Side-chain swaps in a minibinder for 7,8-dihydro-8-oxoguanine triphosphatase

The target was 7,8-dihydro-8-oxoguanine triphosphatase from Bacillota.

Target sequence: MSRKVQAELVTMCMVYEGDRVLVQDRVDPGWPGVAFPGGHVEPEETFTEAAAREVYEETGLKIVSPKLCGVKERLDRDGSRYIVFLYKCDEFSGELRSCDEGENRWVERADLESMKLADTMYELLPVFFEDSYSEFFLRRGDNGEVQELRLL

Starting binder sequence: GLTAEEIMAAVRERLSEYMPKEEVDKFMSRAERLLGSGDEKENLDIWVKRAKFQILHAISKRR

The two are predicted to dock like this:
């Protein structure tokens, strides 16, 4: 069998300062709710470059030395993978702005779990906050329902 | 159909089969803040989905 699989490559970055984190109230009807800034990796970018570009484009903040803290992966029925490289960063400059993706705002870390988070964001949070986790795995069944969810 | 209170009680019982009481209590308290923050029906749907995923995660830990 071929070792190659089709994959979709995405980044997501939690920008934080102490106990406050930067969130985006997404308006996209495909994945509405509160999440962290992110987007697709473009051709010829490293994953770190994509994370920084997406944060800048969506929020106006220029981040410095974002750290890869984990990976979210979804295994689809056809064997393809949707892969999100998860970053966190507490060093940044610039002035926060909103964008077409949604409204950006600072919130307390402790308040995240009470918010209307985007689908599976609640379950993903430990990867950003707990050193014992570095991987979040989803497998979807034939009708799109989540059949398996693991934190590793 | 079931009331929100009945759904929450059923979910607590189900979570207790997979998680220690301390973890169930934390999950229930977080959901109460969510449910009180707006449209109860919408927030209940969000909360039930989170509970389902907690159970799936707990099952994976037993492997």

All structures and binding effects described here were computed, and confirming them would take experiments.

The first trial made the swap F27W in the starting binder, which served as the reference until a variant outperformed it. The modelled interaction stayed about the same. F27, in the binder's second helix, had rested against target Y122. The tryptophan variant could not be placed reliably, so the fit of the larger ring remained uncertain, and phenylalanine was kept.

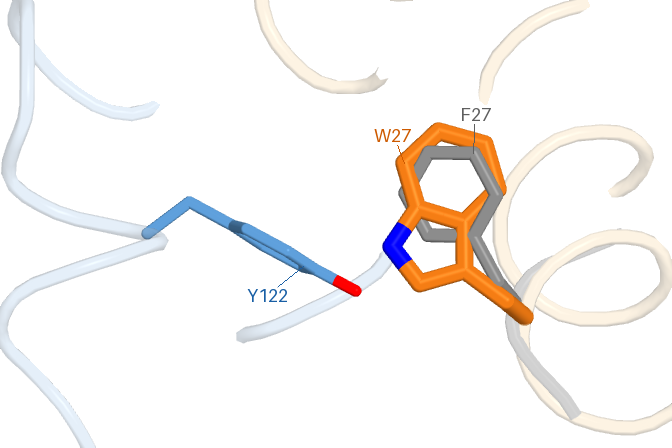
F27W beside target Y122, with the variant laid onto the earlier pose, the old side chain in gray, the new in orange and the target in blue. These views use one predicted model apiece and draw its polar contacts as dashes; the text counts only contacts that most of the models share.

With R30H, the modelled interaction got stronger. Binder R30, also in the second helix, had formed a salt bridge with target E113 and a hydrogen bond to target Y122. Histidine gave up the salt bridge but kept the hydrogen bond and packed against both residues, suggesting that a compact ring suited this spot better than a long, flexible cation. This variant became the reference.

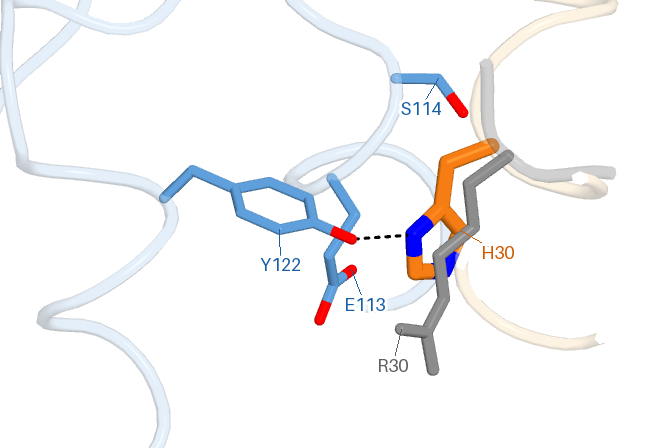
R30H with target E113, S114 and Y122.

S60E left the modelled interaction essentially unchanged and was set aside. The serine, in the binder's third helix, had hydrogen-bonded to the backbone of target L149, whereas glutamate found no lasting partner. The binder shifted, and target Y122 exchanged binder F27 and H30 for F53 and Q54, so gains may have offset losses.

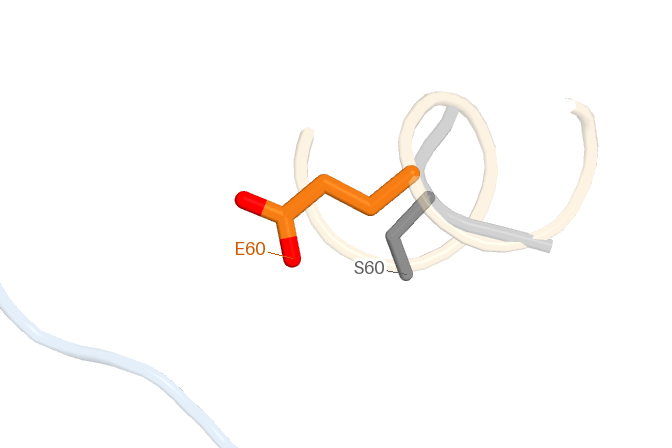
S60E, with the old binder laid onto the new pose and no target residue near enough to draw.

H57I made the modelled interaction much stronger. From the third helix, histidine had lain against target R150 and L151. Isoleucine kept L151 and reached target E123 and L149, while binder S60 took up the contact with R150 and binder F53 left target T120. A branched hydrocarbon probably matched the leucines of this target strand better than a polar ring did. H57I joined R30H in the reference.

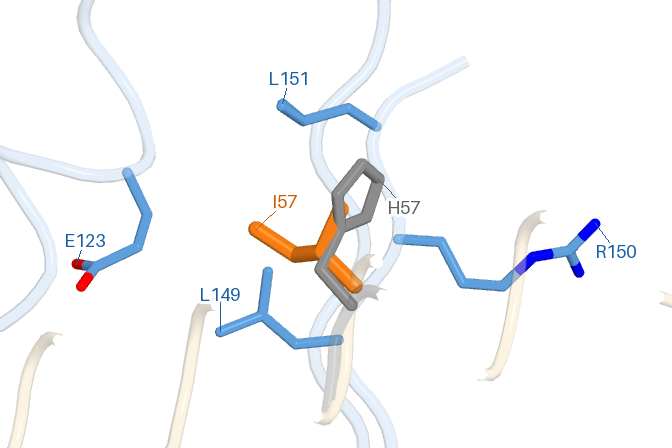
H57I with target E123, L149, R150 and L151.

The modelled interaction got weaker with F27L + L56V. Binder L27 still met target Y122, while the shorter V56 kept target L149 but traded V146 for E148. Binder S60 also lost target R150, though other contacts formed elsewhere. Either reduced aromatic packing or shorter reach could have been responsible, and neither swap was kept.

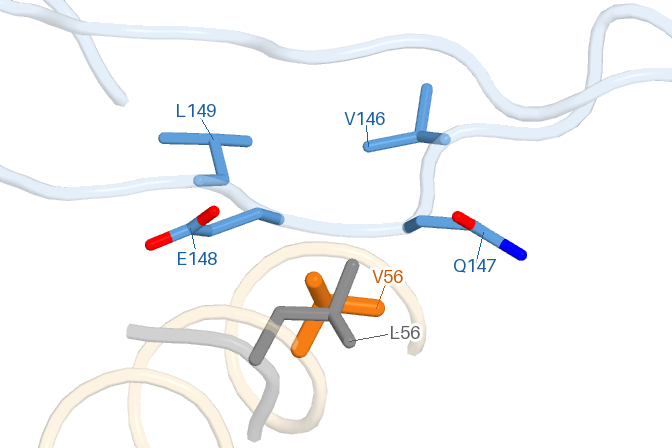
L56V with target V146, Q147, E148 and L149.

R50Y + I57V weakened the modelled interaction greatly. Binder R50, in the third helix, had donated hydrogen bonds to the backbone of target E113 and M115 while lying against Y122. Tyrosine lacks arginine's spread of donors, and valine offers less packing surface than isoleucine. The variant had no dependable pose, however, and the two effects could not be separated.

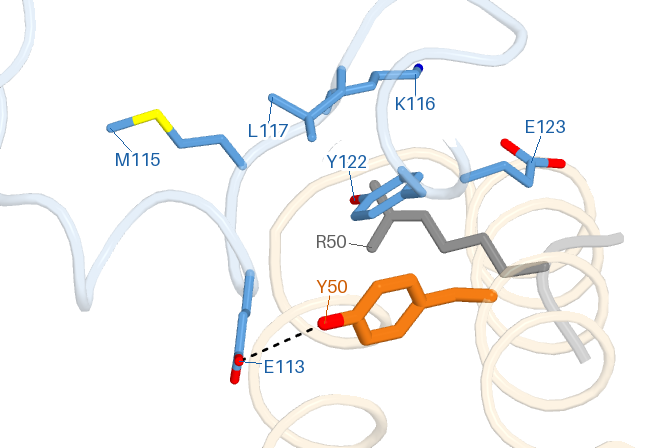
R50Y with target E113, M115, Y122 and their neighbours.

R33M + R50L also gave a much weaker modelled interaction. In the reference, R33 of the binder's second helix paired with target D111 and leaned on S114. Methionine could not supply that charge, nor could leucine supply the hydrogen bonds of binder R50. No reliable arrangement emerged to show what either did instead.

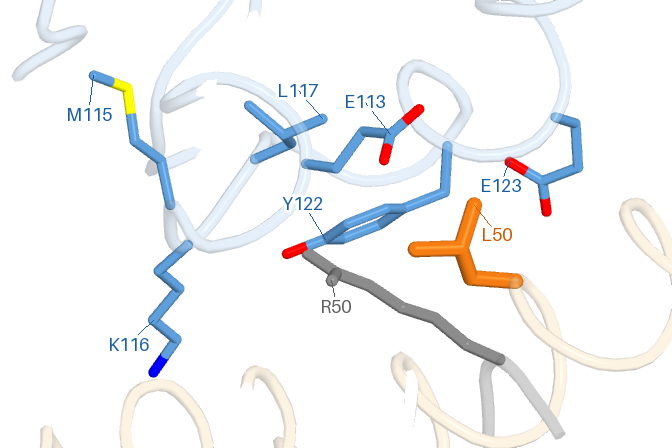
R50L with target E113, M115, Y122 and their neighbours.

After I46R + F53I, the modelled interaction was far weaker. Both third-helix positions kept their packing partners: target K116 for binder R46, and target E123, V146 and L149 for binder I53. R46 even added a hydrogen bond to the backbone of target L117. However, binder E42 lost its salt bridge to target K116, binder S60 left target R150, and binder K49 came close to target R140. Poorer charge pairing may have contributed, but neither swap was tested alone.

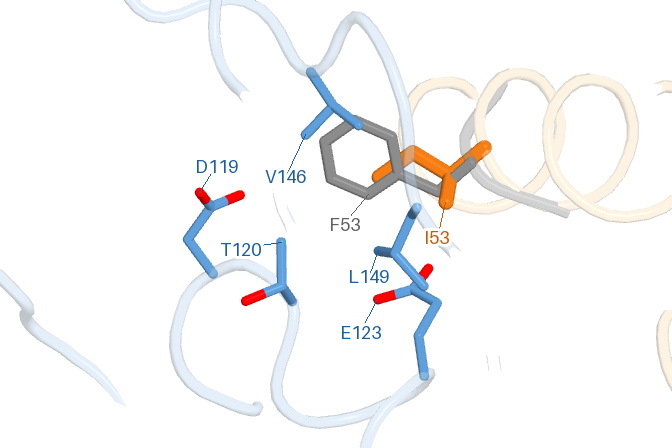
F53I with target D119, T120, E123, V146 and L149.

R33Q made little difference to the modelled interaction and was not adopted. Glutamine lost the salt bridge to target D111 but stayed against target S114 and hydrogen-bonded to it. The charge pair therefore seemed dispensable, at least when another polar contact replaced it.

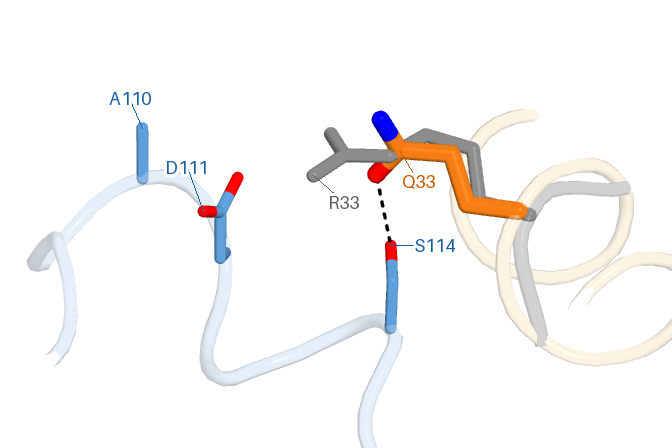
R33Q with target A110, D111 and S114.

A far weaker modelled interaction followed R50I + K61A. These swaps removed the groups through which binder R50 had bonded to the target backbone and binder K61, further along the third helix, to target Y133. The resulting complex was too uncertain to interpret, and the cost of K61A alone remained unknown.

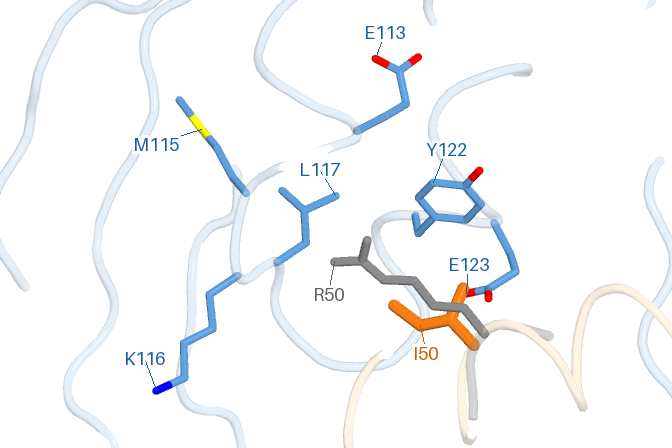
R50I laid onto the earlier pose, near target E113, M115 and Y122.

H30R + R50K sharply weakened the modelled interaction. Binder R30 recovered its salt bridge with target E113, but the histidine's contacts with target Y122 were gone. Binder K50 only grazed target Y122 and E123, without the backbone hydrogen bonds, and binder L34 and I46 parted from target S114 and K116. Positive charge alone seemed insufficient at position 50, although undoing R30H probably contributed too.

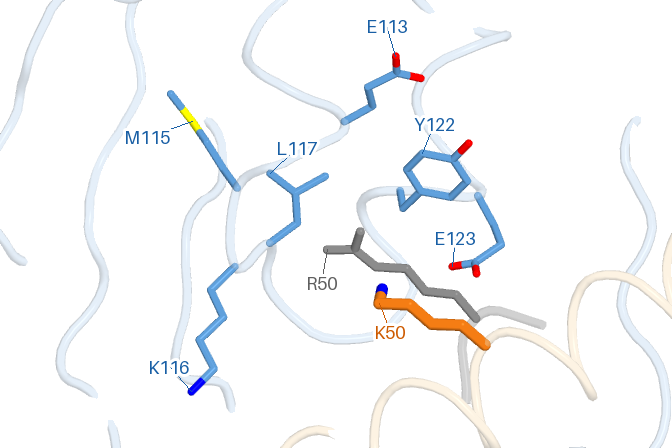
R50K with target residues including E113, M115, Y122 and E123.

With R50K + I57R, the modelled interaction again got much weaker. The binder could not be positioned with confidence, so any explanation rested on chemistry. Lysine has a single amino group with which to replace arginine's bridge between target E113 and M115, and binder R57 introduced a charge where isoleucine had met target L149 and L151.

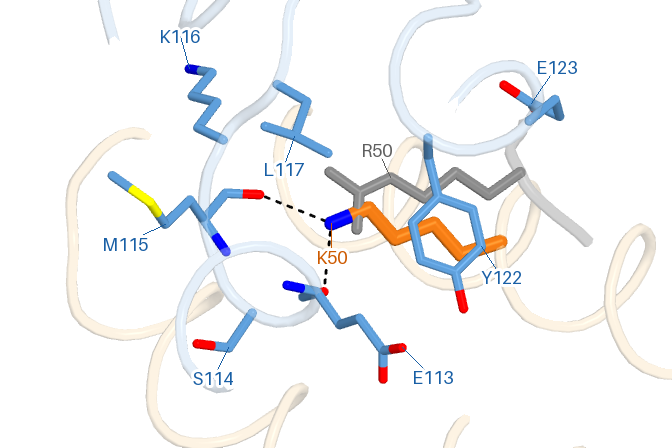
R50K with target residues including E113, S114, M115 and Y122.

H30K + R33W weakened the modelled interaction. Binder K30 formed a salt bridge with target E113 but did not engage Y122. Binder W33 stayed on target S114 without the charge pair to D111, and binder L34 lost its hold on S114. The result fitted the earlier preference for histidine over a long cation at position 30, though the bulky tryptophan may have shared the cost.

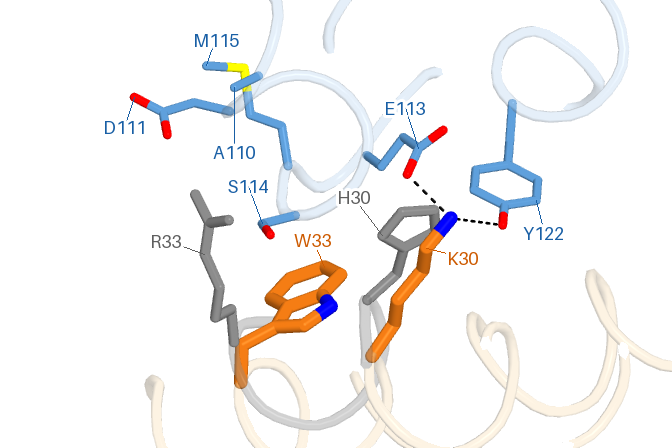
H30K + R33W with target residues including D111, E113, S114 and Y122.

R50L by itself made the modelled interaction much weaker. No trustworthy pose resulted, but this trial isolated the position and showed that the leucine swap could account for the earlier loss with R33M + R50L. The likely reason was that a hydrocarbon side chain cannot donate hydrogen bonds to the backbone carbonyls of target E113 and M115.

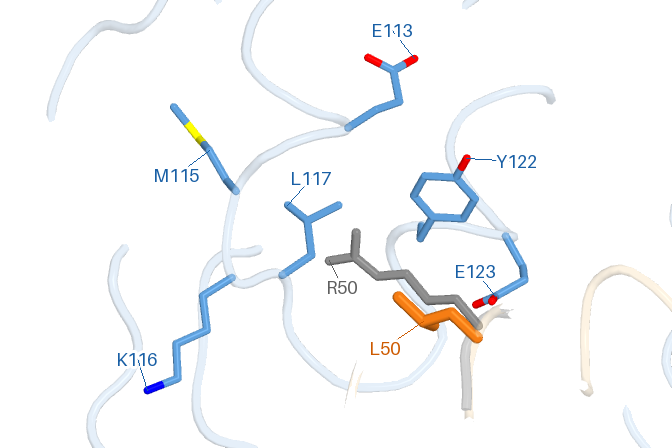
R50L laid onto the earlier pose, near target E113, M115 and Y122.

Tested alone, I57R left the modelled interaction far weaker too. Arginine abandoned the patch formed by target E123, L149 and L151 to touch P126, pair with E130 and hydrogen-bond to Y133. Target Y122 passed from binder F27 and H30 to F53 and Q54. The new polar contacts apparently did not repay the lost nonpolar packing.

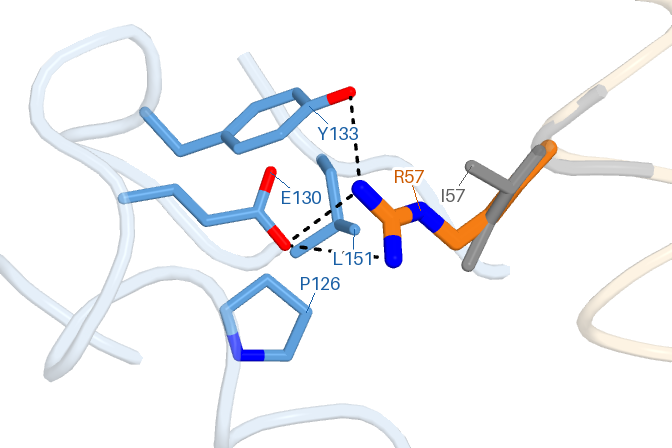
I57R with target P126, E130, Y133 and L151, the old binder laid onto the new pose.

I57M likewise produced a much weaker modelled interaction. Methionine retained target L151 and reached Y133, but lost E123 and L149. The binder moved, again drawing its F27 and H30 off target Y122. Since methionine is also nonpolar, the compact, branched shape of isoleucine seemed to matter in addition to its hydrophobicity.

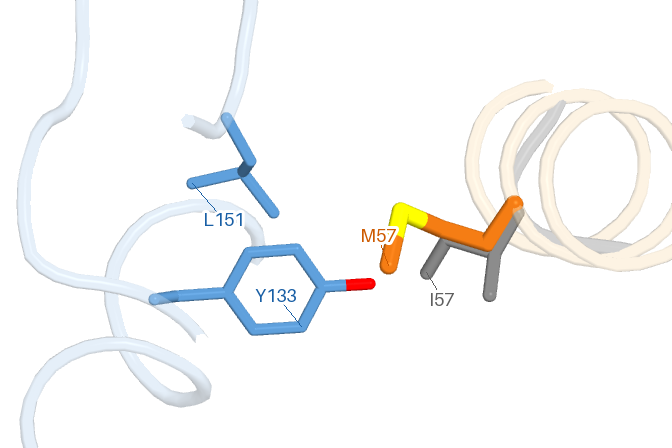
I57M with target Y133 and L151, the old binder laid onto the new pose.

The modelled interaction held roughly steady with L34Q, and the reference stayed as it was. Glutamine rested on target S114 from the second helix, as leucine had. Among other adjustments, binder R50 moved a backbone hydrogen bond from target E113 to L117, and binder W47 met target Y122. Position 34 appeared to tolerate a polar side chain.

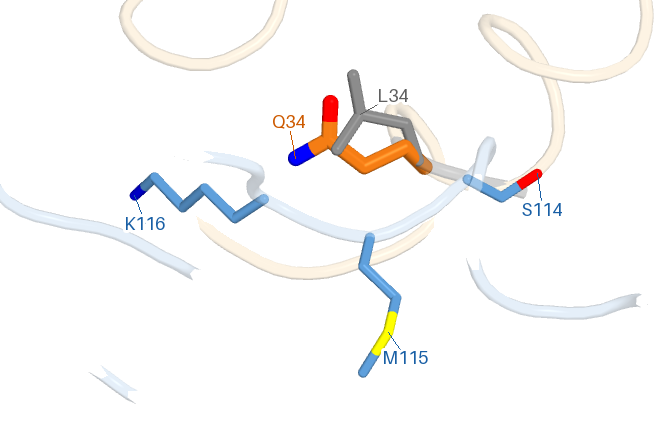
L34Q with target S114, M115 and K116.

W47I + F53N made the modelled interaction stronger. Binder position 47, in the third helix, had no persistent target contact before or after. Binder N53 gave up target V146, stayed against E123 and L149, and added a hydrogen bond to E123. Binder Q54 replaced H30 on target Y122, and binder R33 gained a hydrogen bond to target S114. An amide may have suited the acidic E123 better than a phenyl ring, but neither swap could be credited separately. Both entered the reference.

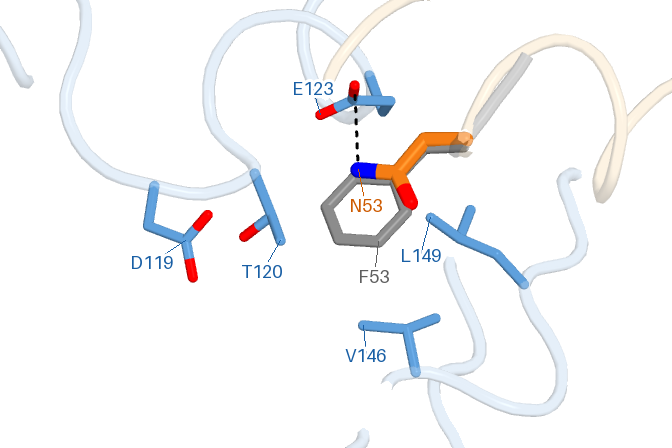
F53N with target D119, T120, E123, V146 and L149.

With E22D + R50Q, the modelled interaction got weaker, and the pair was dropped. Binder position 22, in the second helix, had no stable target partner in either form. Binder Q50 still lay against target Y122 but lost the backbone hydrogen bonds. Binder H30 bonded to the target E113 backbone and returned to Y122, while binder L34 left target S114 and K116. Loss of the arginine was the likelier cause, though it was not isolated here.

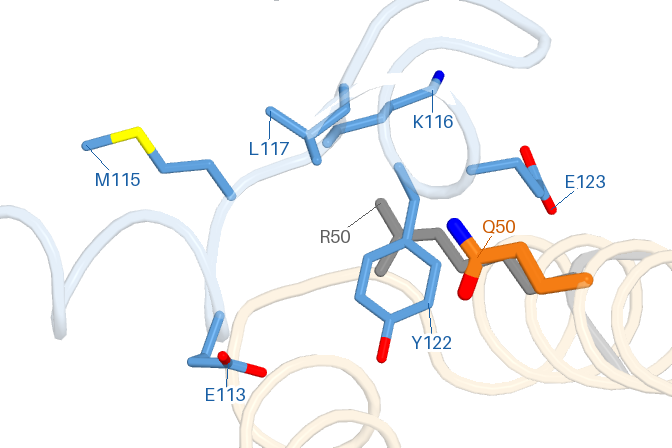
R50Q with target E113, M115, Y122 and their neighbours.

The best design of the series carried R30H + W47I + F53N + H57I. Its modelled interaction was much stronger than that of the starting binder, and its interface was predicted with confidence.

Final binder sequence: GLTAEEIMAAVRERLSEYMPKEEVDKFMSHAERLLGSGDEKENLDIIVKRAKNQILIAISKRR

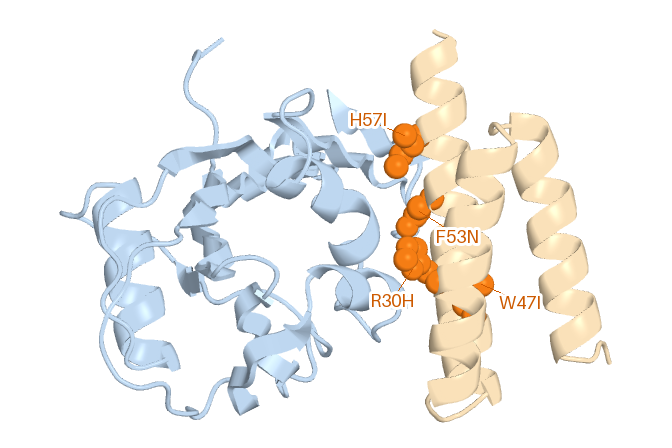
The whole final complex, with the target in pale blue, the binder in pale orange and the side chains that differ from the start as orange spheres.

Against this target, the predictions favored two anchors on the binder's third helix: arginine at 50, bonding to the backbone of target E113 and M115 beside Y122, and isoleucine at 57, fitted against target E123, L149 and L151. They also favored histidine at binder position 30, next to target E113, and asparagine at 53, facing target E123, the latter tested only together with isoleucine at 47. Binder F27 and L56 supplied further packing, and binder E42 and K49 complemented the charges of target K116 and D119. Positions 33, 34 and 60 each tolerated the polar swap tried there alone.

The predictions argued against replacing binder R50, even with lysine, and against a long side chain at 57, whether charged or nonpolar. They also disfavored a long cation at 30 and the pairs F27L + L56V and I46R + F53I. Overall, they favored close shape matching and well-placed hydrogen bonds over additional salt bridges.